# A nanobody against a SleB domain

The binder covers a patch of helices, loops and strands on a cell wall hydrolase SleB domain-containing protein from Eubacteriales. Everything said here about structures and binding comes from computation rather than measurement.

Target sequence: MSESDIRLLARLITAEARGQPYAGQVAVGAVVMNRMRSKSFPDSVRAVIYQPGQFEPVANGHINTEPTETALKAARAAAAGEDPTGGALYFFNPAKTSNAFLWRRPHKVTIGDHRFTS

Starting nanobody: QVQLQESGGGLVQAGSSLRLACAATGSISSFNFVGWYRQAPGKQRGMVAIIYSSGSLLYADSVKGRFTISRDNAKNTVYLQMNSLKPEDTATYYCHAYRQRRSKTDPPDKNYWGQGTQVTVSS

Here is the predicted structure of the unmutated complex.
């Protein structure tokens, strides 16, 4: 992955998981990496992140916010293959989300406030 | 065929230590990681500690400084040393091994789980 791809991943992690434990920030990065390896998703970091309707920070512009140092570290860990979720393709905060599609997906692990699912 | 067998659980007083072991059949070197996860009644399964094939370690914030994961490749075994146990650590502990697909053309990810070992910490 290029440095610009790592920084883009870190911006997504910052927007989605600021304040979450480090393992949860790695897990958000790992979801993007897992999607790249899945037949159901595009095969580059940029294409996965900018896929329409997938990440609120893309739609609202928060993706353009400078990444935190913790998110940069988490992005590098995820890019190196670290994945505490065991292959999760989705995540959501159950306190903030009523999306039926996300709620029906098989649970893999909870880290911080996020549920990570297949 | 990979099978994972946990051992070392039990009932202990707060402040005590326990050592869990996860013995694998088959080649442990084929995994991206082996780790420990736990689930208390009425809770979702959560990550406790992971050792990656690289030797990198990852811990849940709630166990940092108290728990240590380690690996003995000669015995095909991963250990969790649990010190300063608290009632909040009470859960079923599962060994989990993960093989990550490297590309869309590789076989799917494989996740292996043990049957679990109970850890109960009384105050």
């Amino acid at each position: 992955m290029s440095e610009s791809d790592i920084r883009l991943l870190a911006r997504l992690i910052t927007a989605e998981a600021r304040g979450q434990p480090y393992a949860g920030q790695v897990a958000v990065g790992a979801v993007v990496m897992n999607r790249m390896r899945s037949k159901s998703f595009p095969d580059s970091v940029r294409a996965v992140i900018y896929q329409p309707g997938q990440f609120e920070p893309v739609a609202n512009g928060h993706i353009n916010t400078e990444p935190t140092e913790t998110a940069l570290k988490a992005a590098r860990a995820a890019a190196a293959g670290e994945d505490p979720t065991g292959g999760a393709l989705y995540f959501f905060n159950p306190a903030k989300t009523s999306n039926a599609f996300l709620w029906r997906r098989p649970h893999k692990v909870t880290i911080g406030d996020h549920r990570f699912t297949s | 065929q990979v099978q994972l067998q946990e051992s070392g659980g039990g009932l202990v007083q707060a402040g005590s230590s326990l050592r869990l072991a996860c013995a694998a059949t088959g080649s442990i070197s084929s995994f991206n990681f082996v780790g420990w996860y736990r689930q208390a009644p009425g809770k979702q399964r959560g990550m406790v500690a992971i050792i990656y094939s690289s030797g990198s370690l990852l811990y849940a914030d709630s166990v940092k400084g108290r728990f240590t994961i380690s690996r003995d490749n000669a015995k095909n075994t991963v250990y969790l040393q649990m010190n300063s146990l608290k009632p909040e650590d009470t859960a079923t502990y599962y060994c989990h091994a993960y093989r990550q697909r490297r590309s869309k053309t590789d076989p799917p990810d494989k996740n292996y789980w043990g049957q679990g070992t109970q850890v109960t910490v009384s105050s």

Numbering runs sequentially along each chain, not by an antibody scheme. Every change is made to the binder's running best, initially the starting nanobody.

## Round 1: F33P

What does F33P do to the predicted strength of the complex? It weakens it greatly. This CDR1 phenylalanine rests against target G86, and with proline no reliable pose emerges. Proline lacks a backbone NH and may distort the local fold.

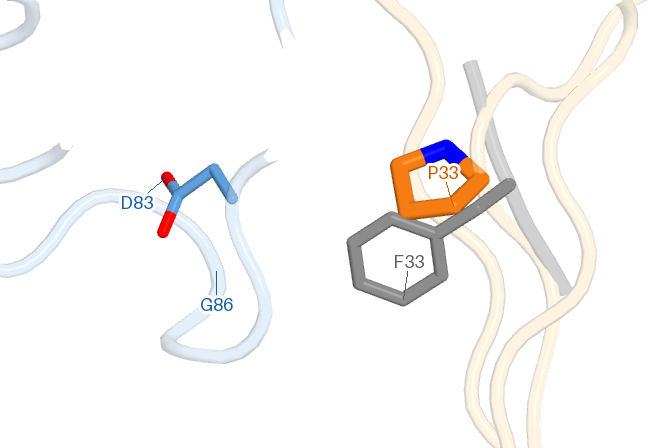
F33P laid onto the earlier pose near target D83 and G86, with the old side chain gray, the new one orange and target residues blue. In every panel, a dashed line is a polar contact in that particular model; a bond that most other predictions lack is treated as absent in the text.

## Round 2: D109N

If built, would the D109N variant outbind the running best? Probably not; it is predicted to fall far short. This CDR3 aspartate only grazes target G87, yet its neutral counterpart leaves the docking uncertain. The contacts do not explain why.

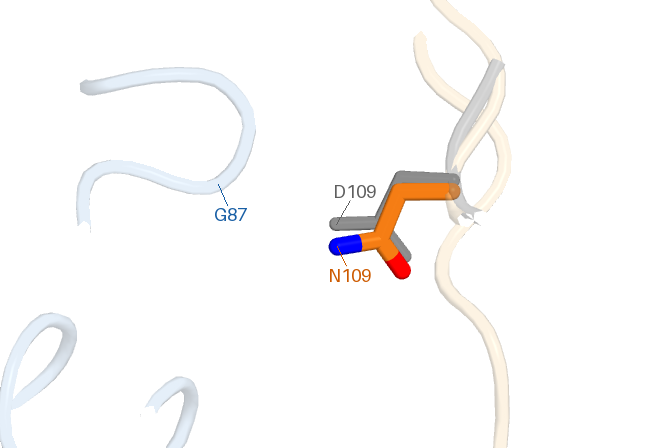
D109N beside target G87.

## Round 3: L58D

Would the L58D variant bind less well than the running best? Yes, far less well, by prediction. In CDR2, leucine lies against target Y22, A23 and P84, while aspartate yields no dependable complex. Burying a charge on this nonpolar patch is probably costly.

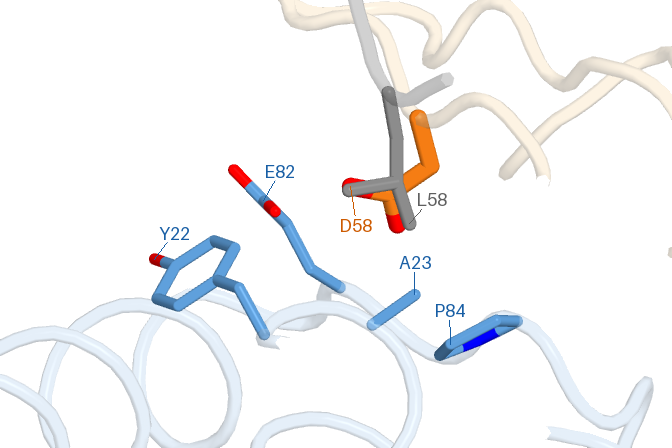
L58D with target Y22, A23, E82 and P84.

## Round 4: Y52R and S56R

Do Y52R and S56R leave binding unchanged? No, predicted binding drops sharply. In CDR2, Y52 leans on target E82 and hydrogen-bonds to the target's D83 backbone, while S56 brushes E82. Arginines might seem suited to these acidic neighbors, but the pair gives no convincing pose, and neither can be blamed alone.

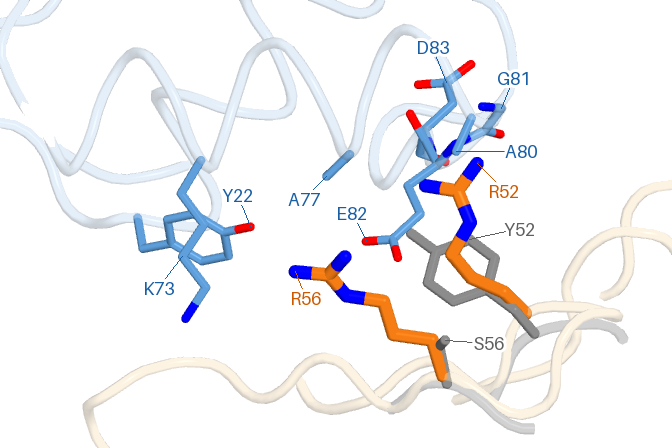
Y52R and S56R laid onto the earlier pose, with target residues including Y22, G81, E82 and D83.

## Round 5: R102E

Is R102E expected to increase affinity? No, a large decrease is expected. This CDR3 arginine hardly meets target R37, and although glutamate offers a complementary charge, the binder's placement becomes unreliable. So slight a contact does not account for the loss.

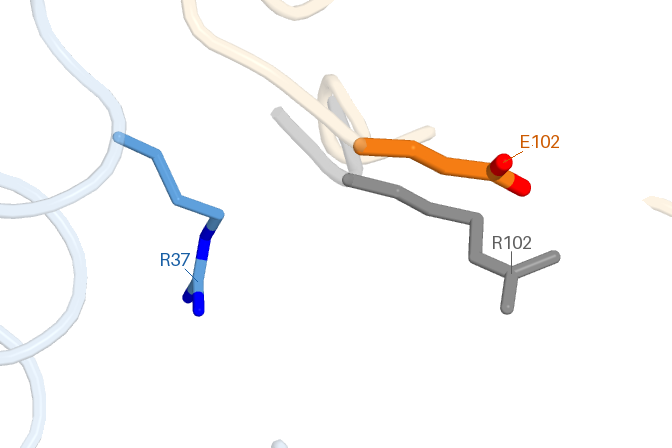
R102E near target R37.

## Round 6: S56N

How does S56N affect predicted affinity? It raises it. Serine only skims target E82, whereas asparagine hydrogen-bonds to it, plausibly because its amide reaches farther. S56N is carried into the running best.

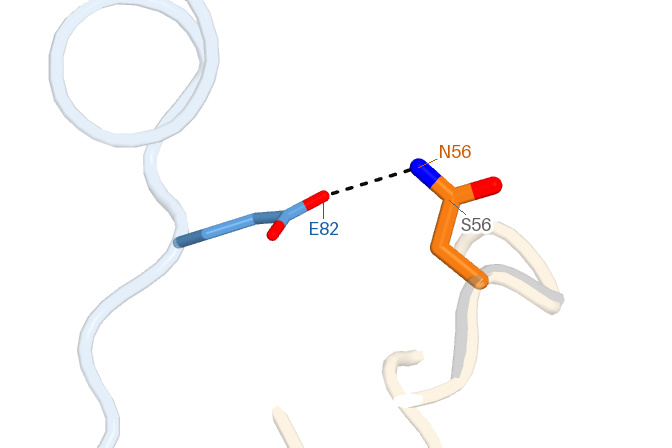
S56N beside target E82.

## Round 7: Y98V

What does Y98V do to the modelled strength of the complex? It weakens it severely. This CDR3 tyrosine covers target D83, G86 and G87 and hydrogen-bonds to the G87 backbone. Valine, apparently too short, holds no lasting contact. Binder F33 now meets target D83, but binder N111 loses its bond to the target's G86 backbone.

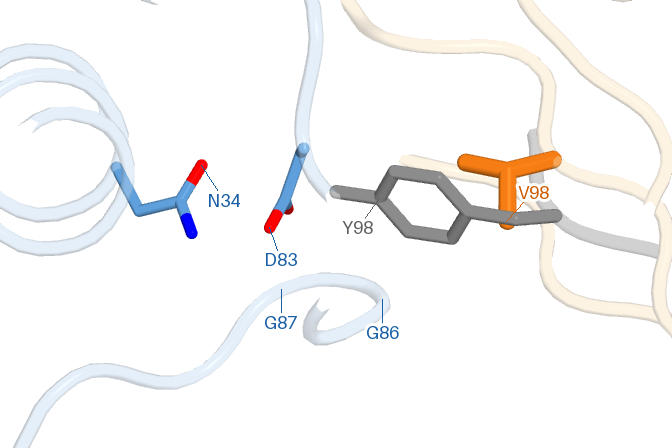
Y98V with target N34, D83, G86 and G87.

## Round 8: K104W

Would a K104W variant beat the running best? Probably not; its predicted binding is far poorer. This CDR3 lysine lies along target R37, S38, K39 and D43, hydrogen-bonds to the target's S38 and F41 backbone, and forms a salt bridge with D43. Tryptophan gives no trustworthy pose, and its bulky, neutral ring seems unable to replace those polar links.

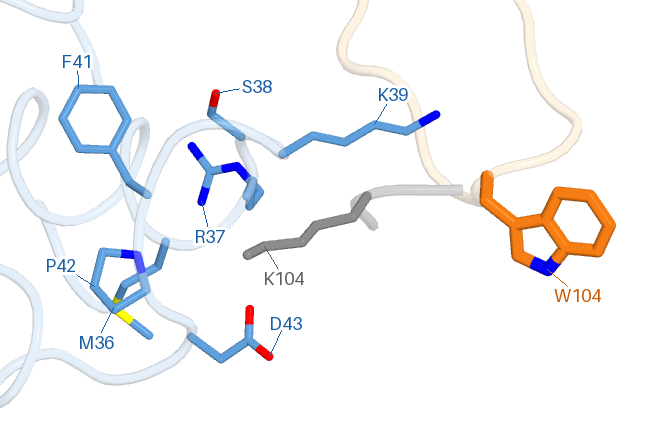
K104W laid onto the earlier pose beside target residues M36 to K39 and F41 to D43.

## Round 9: Y52F and S103E

Would a variant with Y52F and S103E bind less well? Yes, it is predicted to. F52 touches target E82 and D83 but lacks tyrosine's bond to the D83 backbone. In CDR3, E103 loses serine's faint contact with target R37. Binder M47 gains contact with target I111, while binder R101 and K104 stop packing against target R37 and K39, respectively. Either change could be responsible.

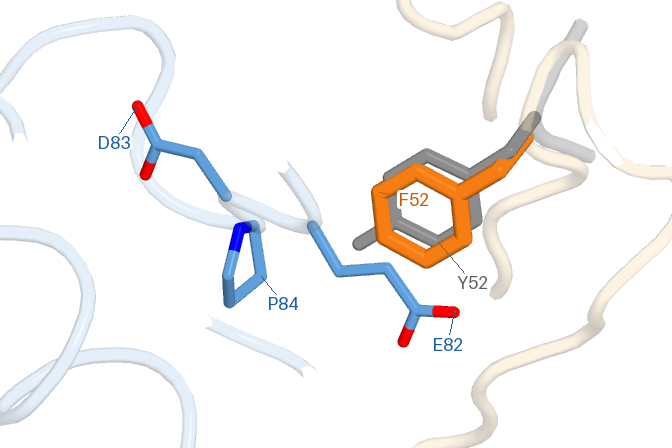
Y52F with target E82, D83 and P84.

## Round 10: R101S

Does R101S leave binding as it was? No, computed binding falls steeply. This CDR3 arginine rests on target R37 and hydrogen-bonds to its backbone. With serine the docking is unresolved, suggesting that the long side chain is useful despite the neighboring like charge.

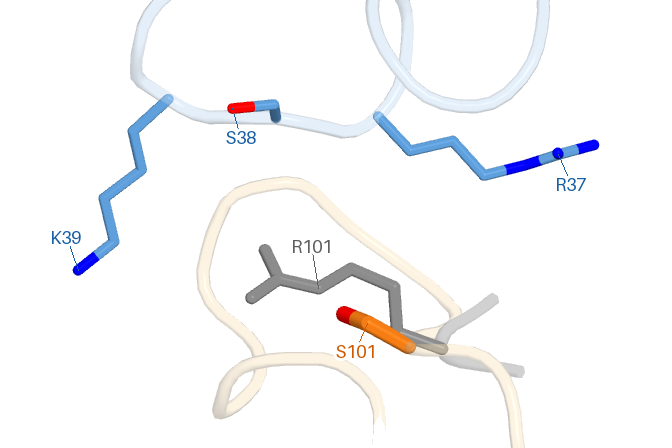
R101S near target R37, S38 and K39.

## Round 11: S103E and K104I

Are S103E and K104I expected to increase affinity? No, a marked decrease is expected. S103 is peripheral, but K104 bonds to target S38, F41 and D43, which isoleucine's side chain cannot do. No credible pose results. Losing lysine is a plausible cause, though glutamate may contribute.

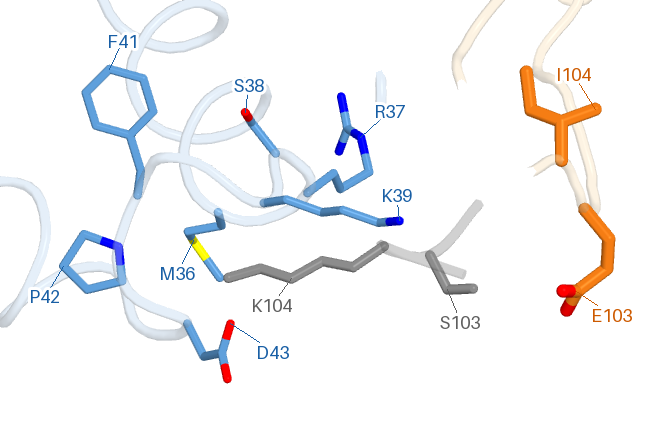
K104I and S103E laid onto the earlier pose, with target residues including R37, S38, F41 and D43.

## Round 12: Q100R and K104R

What happens to predicted affinity with Q100R and K104R? It rises. In CDR3, R100 keeps glutamine's contact with target R37, despite their like charges, and adds packing and a backbone hydrogen bond at target G81. R104 preserves lysine's bonds to target S38, F41 and D43, though it no longer packs against S38. Binder R101 loses its bond to the target's R37 backbone. Arginine's reach and hydrogen-bond donors may help at either position, and both changes join the running best.

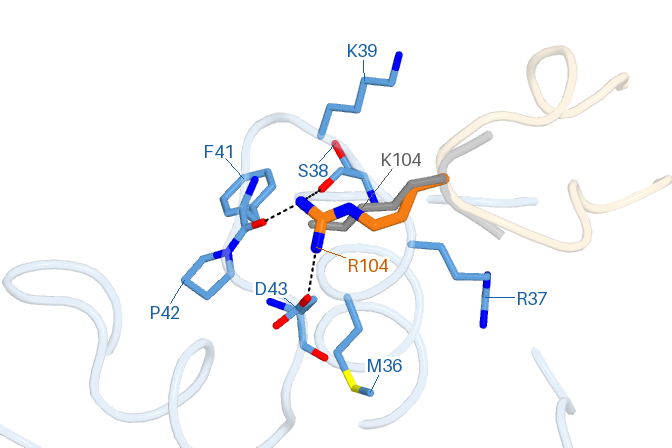
K104R with target residues including R37, S38, F41 and D43.

## Round 13: Y52F

What does Y52F alone do to the predicted strength of the complex? It weakens it. Phenylalanine stays against target E82, but the bond to the target's D83 backbone disappears, as does packing by binder R101 on target R37 and binder R104 on target K39. Tyrosine's hydroxyl appears useful at this polar edge.

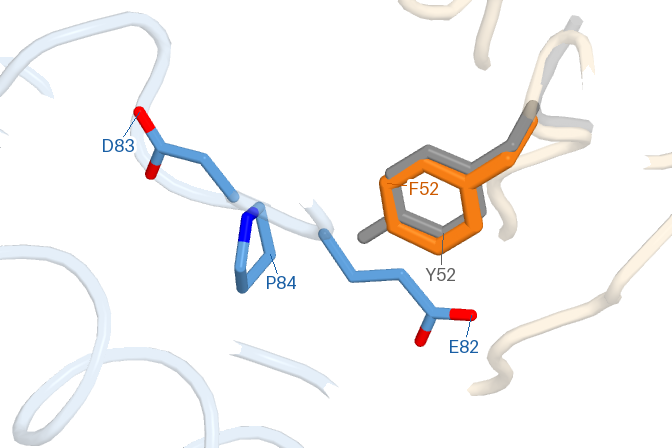
Y52F beside target E82, D83 and P84.

## Round 14: F33L

If made, would the F33L variant outdo the running best? Probably not; it is predicted to bind less well. Phenylalanine contacts target D83 and G86, while leucine only grazes D83. It may give up the ring's contacts without offering anything in return.

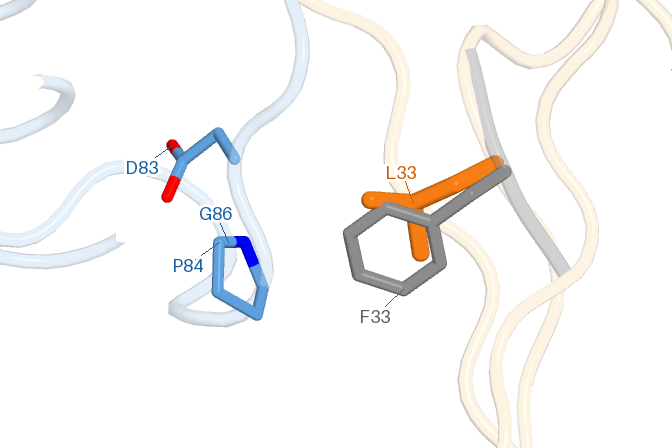
F33L with target D83, P84 and G86.

## Round 15: N111D

Would the N111D variant bind less well than the running best? Yes, much less well in the prediction. This CDR3 asparagine hydrogen-bonds to the target's G86 backbone. Aspartate instead forms a salt bridge with target K108, and binder R101 loses contact with target R37. The new charge pair seems a poor trade for an amide that can donate to the backbone.

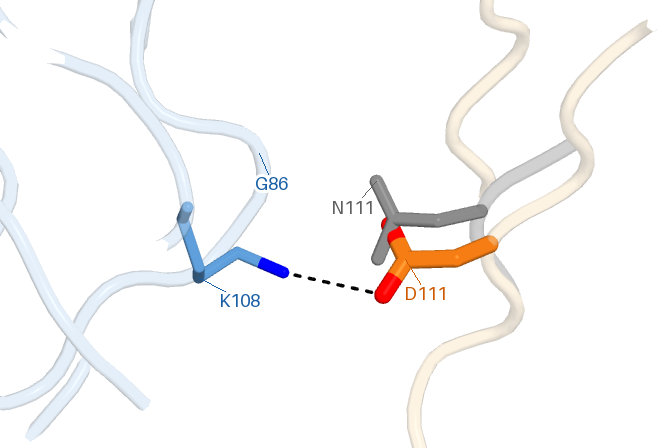
N111D with target G86 and K108.

## Round 16: F33T

Does F33T leave binding unchanged? No, predicted binding goes up. Like leucine, threonine gives up target G86 and only brushes target D83. Binder Y98 gains packing on D83, while binder Y52 loses its bond to that residue's backbone. A small polar side chain may give Y98 room, although the contacts do not fully explain the gain. F33T enters the running best.

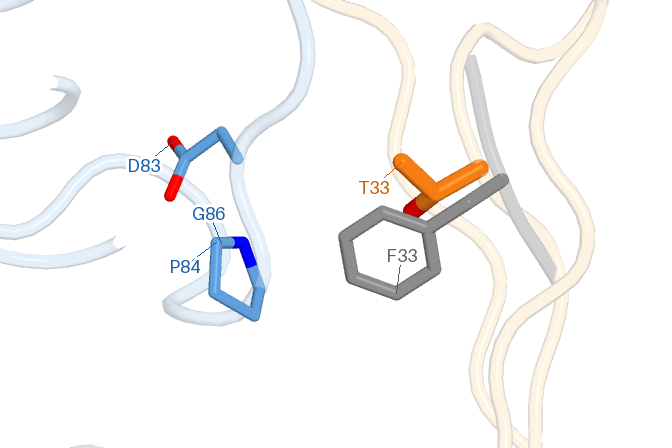
F33T near target D83, P84 and G86.

## Round 17: Y52M and L58F

Are Y52M and L58F expected to increase affinity? No, a large drop is expected. M52 retains contact with target E82 and D83, and F58 adds target V26 to leucine's partners Y22, A23 and P84. Binder R45 gains a backbone bond to target H107, and binder S54 and N56 make new contacts with target E82. These additions leave the loss unexplained, and show that more contact need not be better.

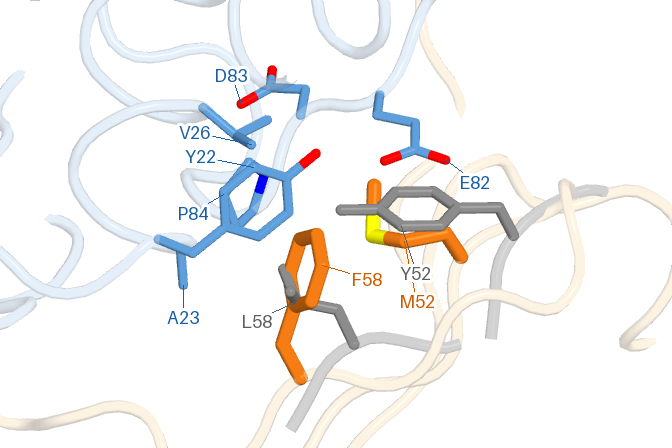
L58F and Y52M with target Y22, A23, V26, E82, D83 and P84.

## Round 18: R102G and R104Q

How do R102G and R104Q affect predicted affinity? They lower it substantially. R102 only skims target R37, but R104 by now hydrogen-bonds to the target backbone at M36, S38, F41 and P42. Neither replacement keeps a stable contact, the binder shifts, and its N111 stops packing against target G86. Losing the R104 anchor is a likely cause, though glycine may also loosen the loop.

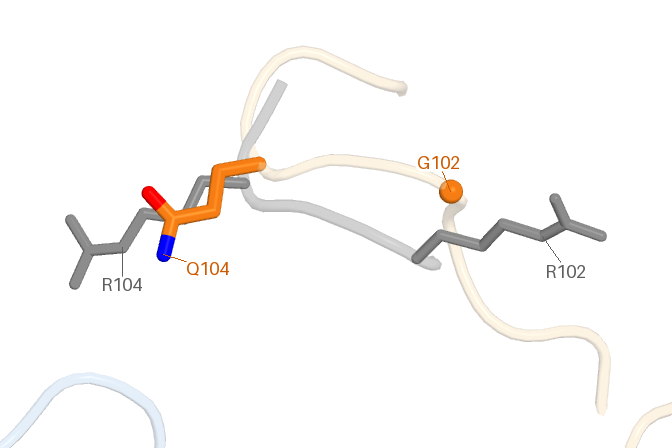
R104Q and R102G, with the old binder laid onto the new pose and no target residue close enough to draw.

## The final design

The best design overall comes from round 16 and carries F33T, S56N, Q100R and K104R. It has a confidently modelled interface and is predicted to bind far better than the starting nanobody.

Final sequence: QVQLQESGGGLVQAGSSLRLACAATGSISSFNTVGWYRQAPGKQRGMVAIIYSSGNLLYADSVKGRFTISRDNAKNTVYLQMNSLKPEDTATYYCHAYRRRRSRTDPPDKNYWGQGTQVTVSS

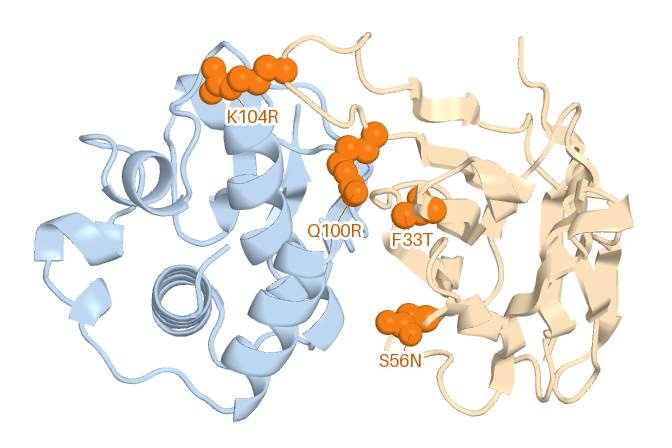
The whole final complex, with the target pale blue, the binder pale orange and side chains that differ from the start as orange spheres.

## What this target wants

Along the target's M36 to D43 stretch, the predictions favor long, positively charged hydrogen-bond donors: arginine at binder 101 and the jointly introduced arginines at 100 and 104.

At the target's G81 to G87 loop, they favor tyrosines at binder 52 and 98, asparagines at 56 and 111, and threonine over phenylalanine, leucine or proline at 33. Nonpolar binder L58 suits the patch of target Y22, A23 and P84. Binder framework residues Y37, Q44, R45 and M47 meet the target around H107 to I111 and R115, and binder I50 rests on target P84, but none of these is varied.

The predictions argue against acidic side chains at binder 58, 102 and 111, shortening 98 or 101, and removing the charge at 104. They also favor keeping binder R102 and D109, although both hardly touch the target.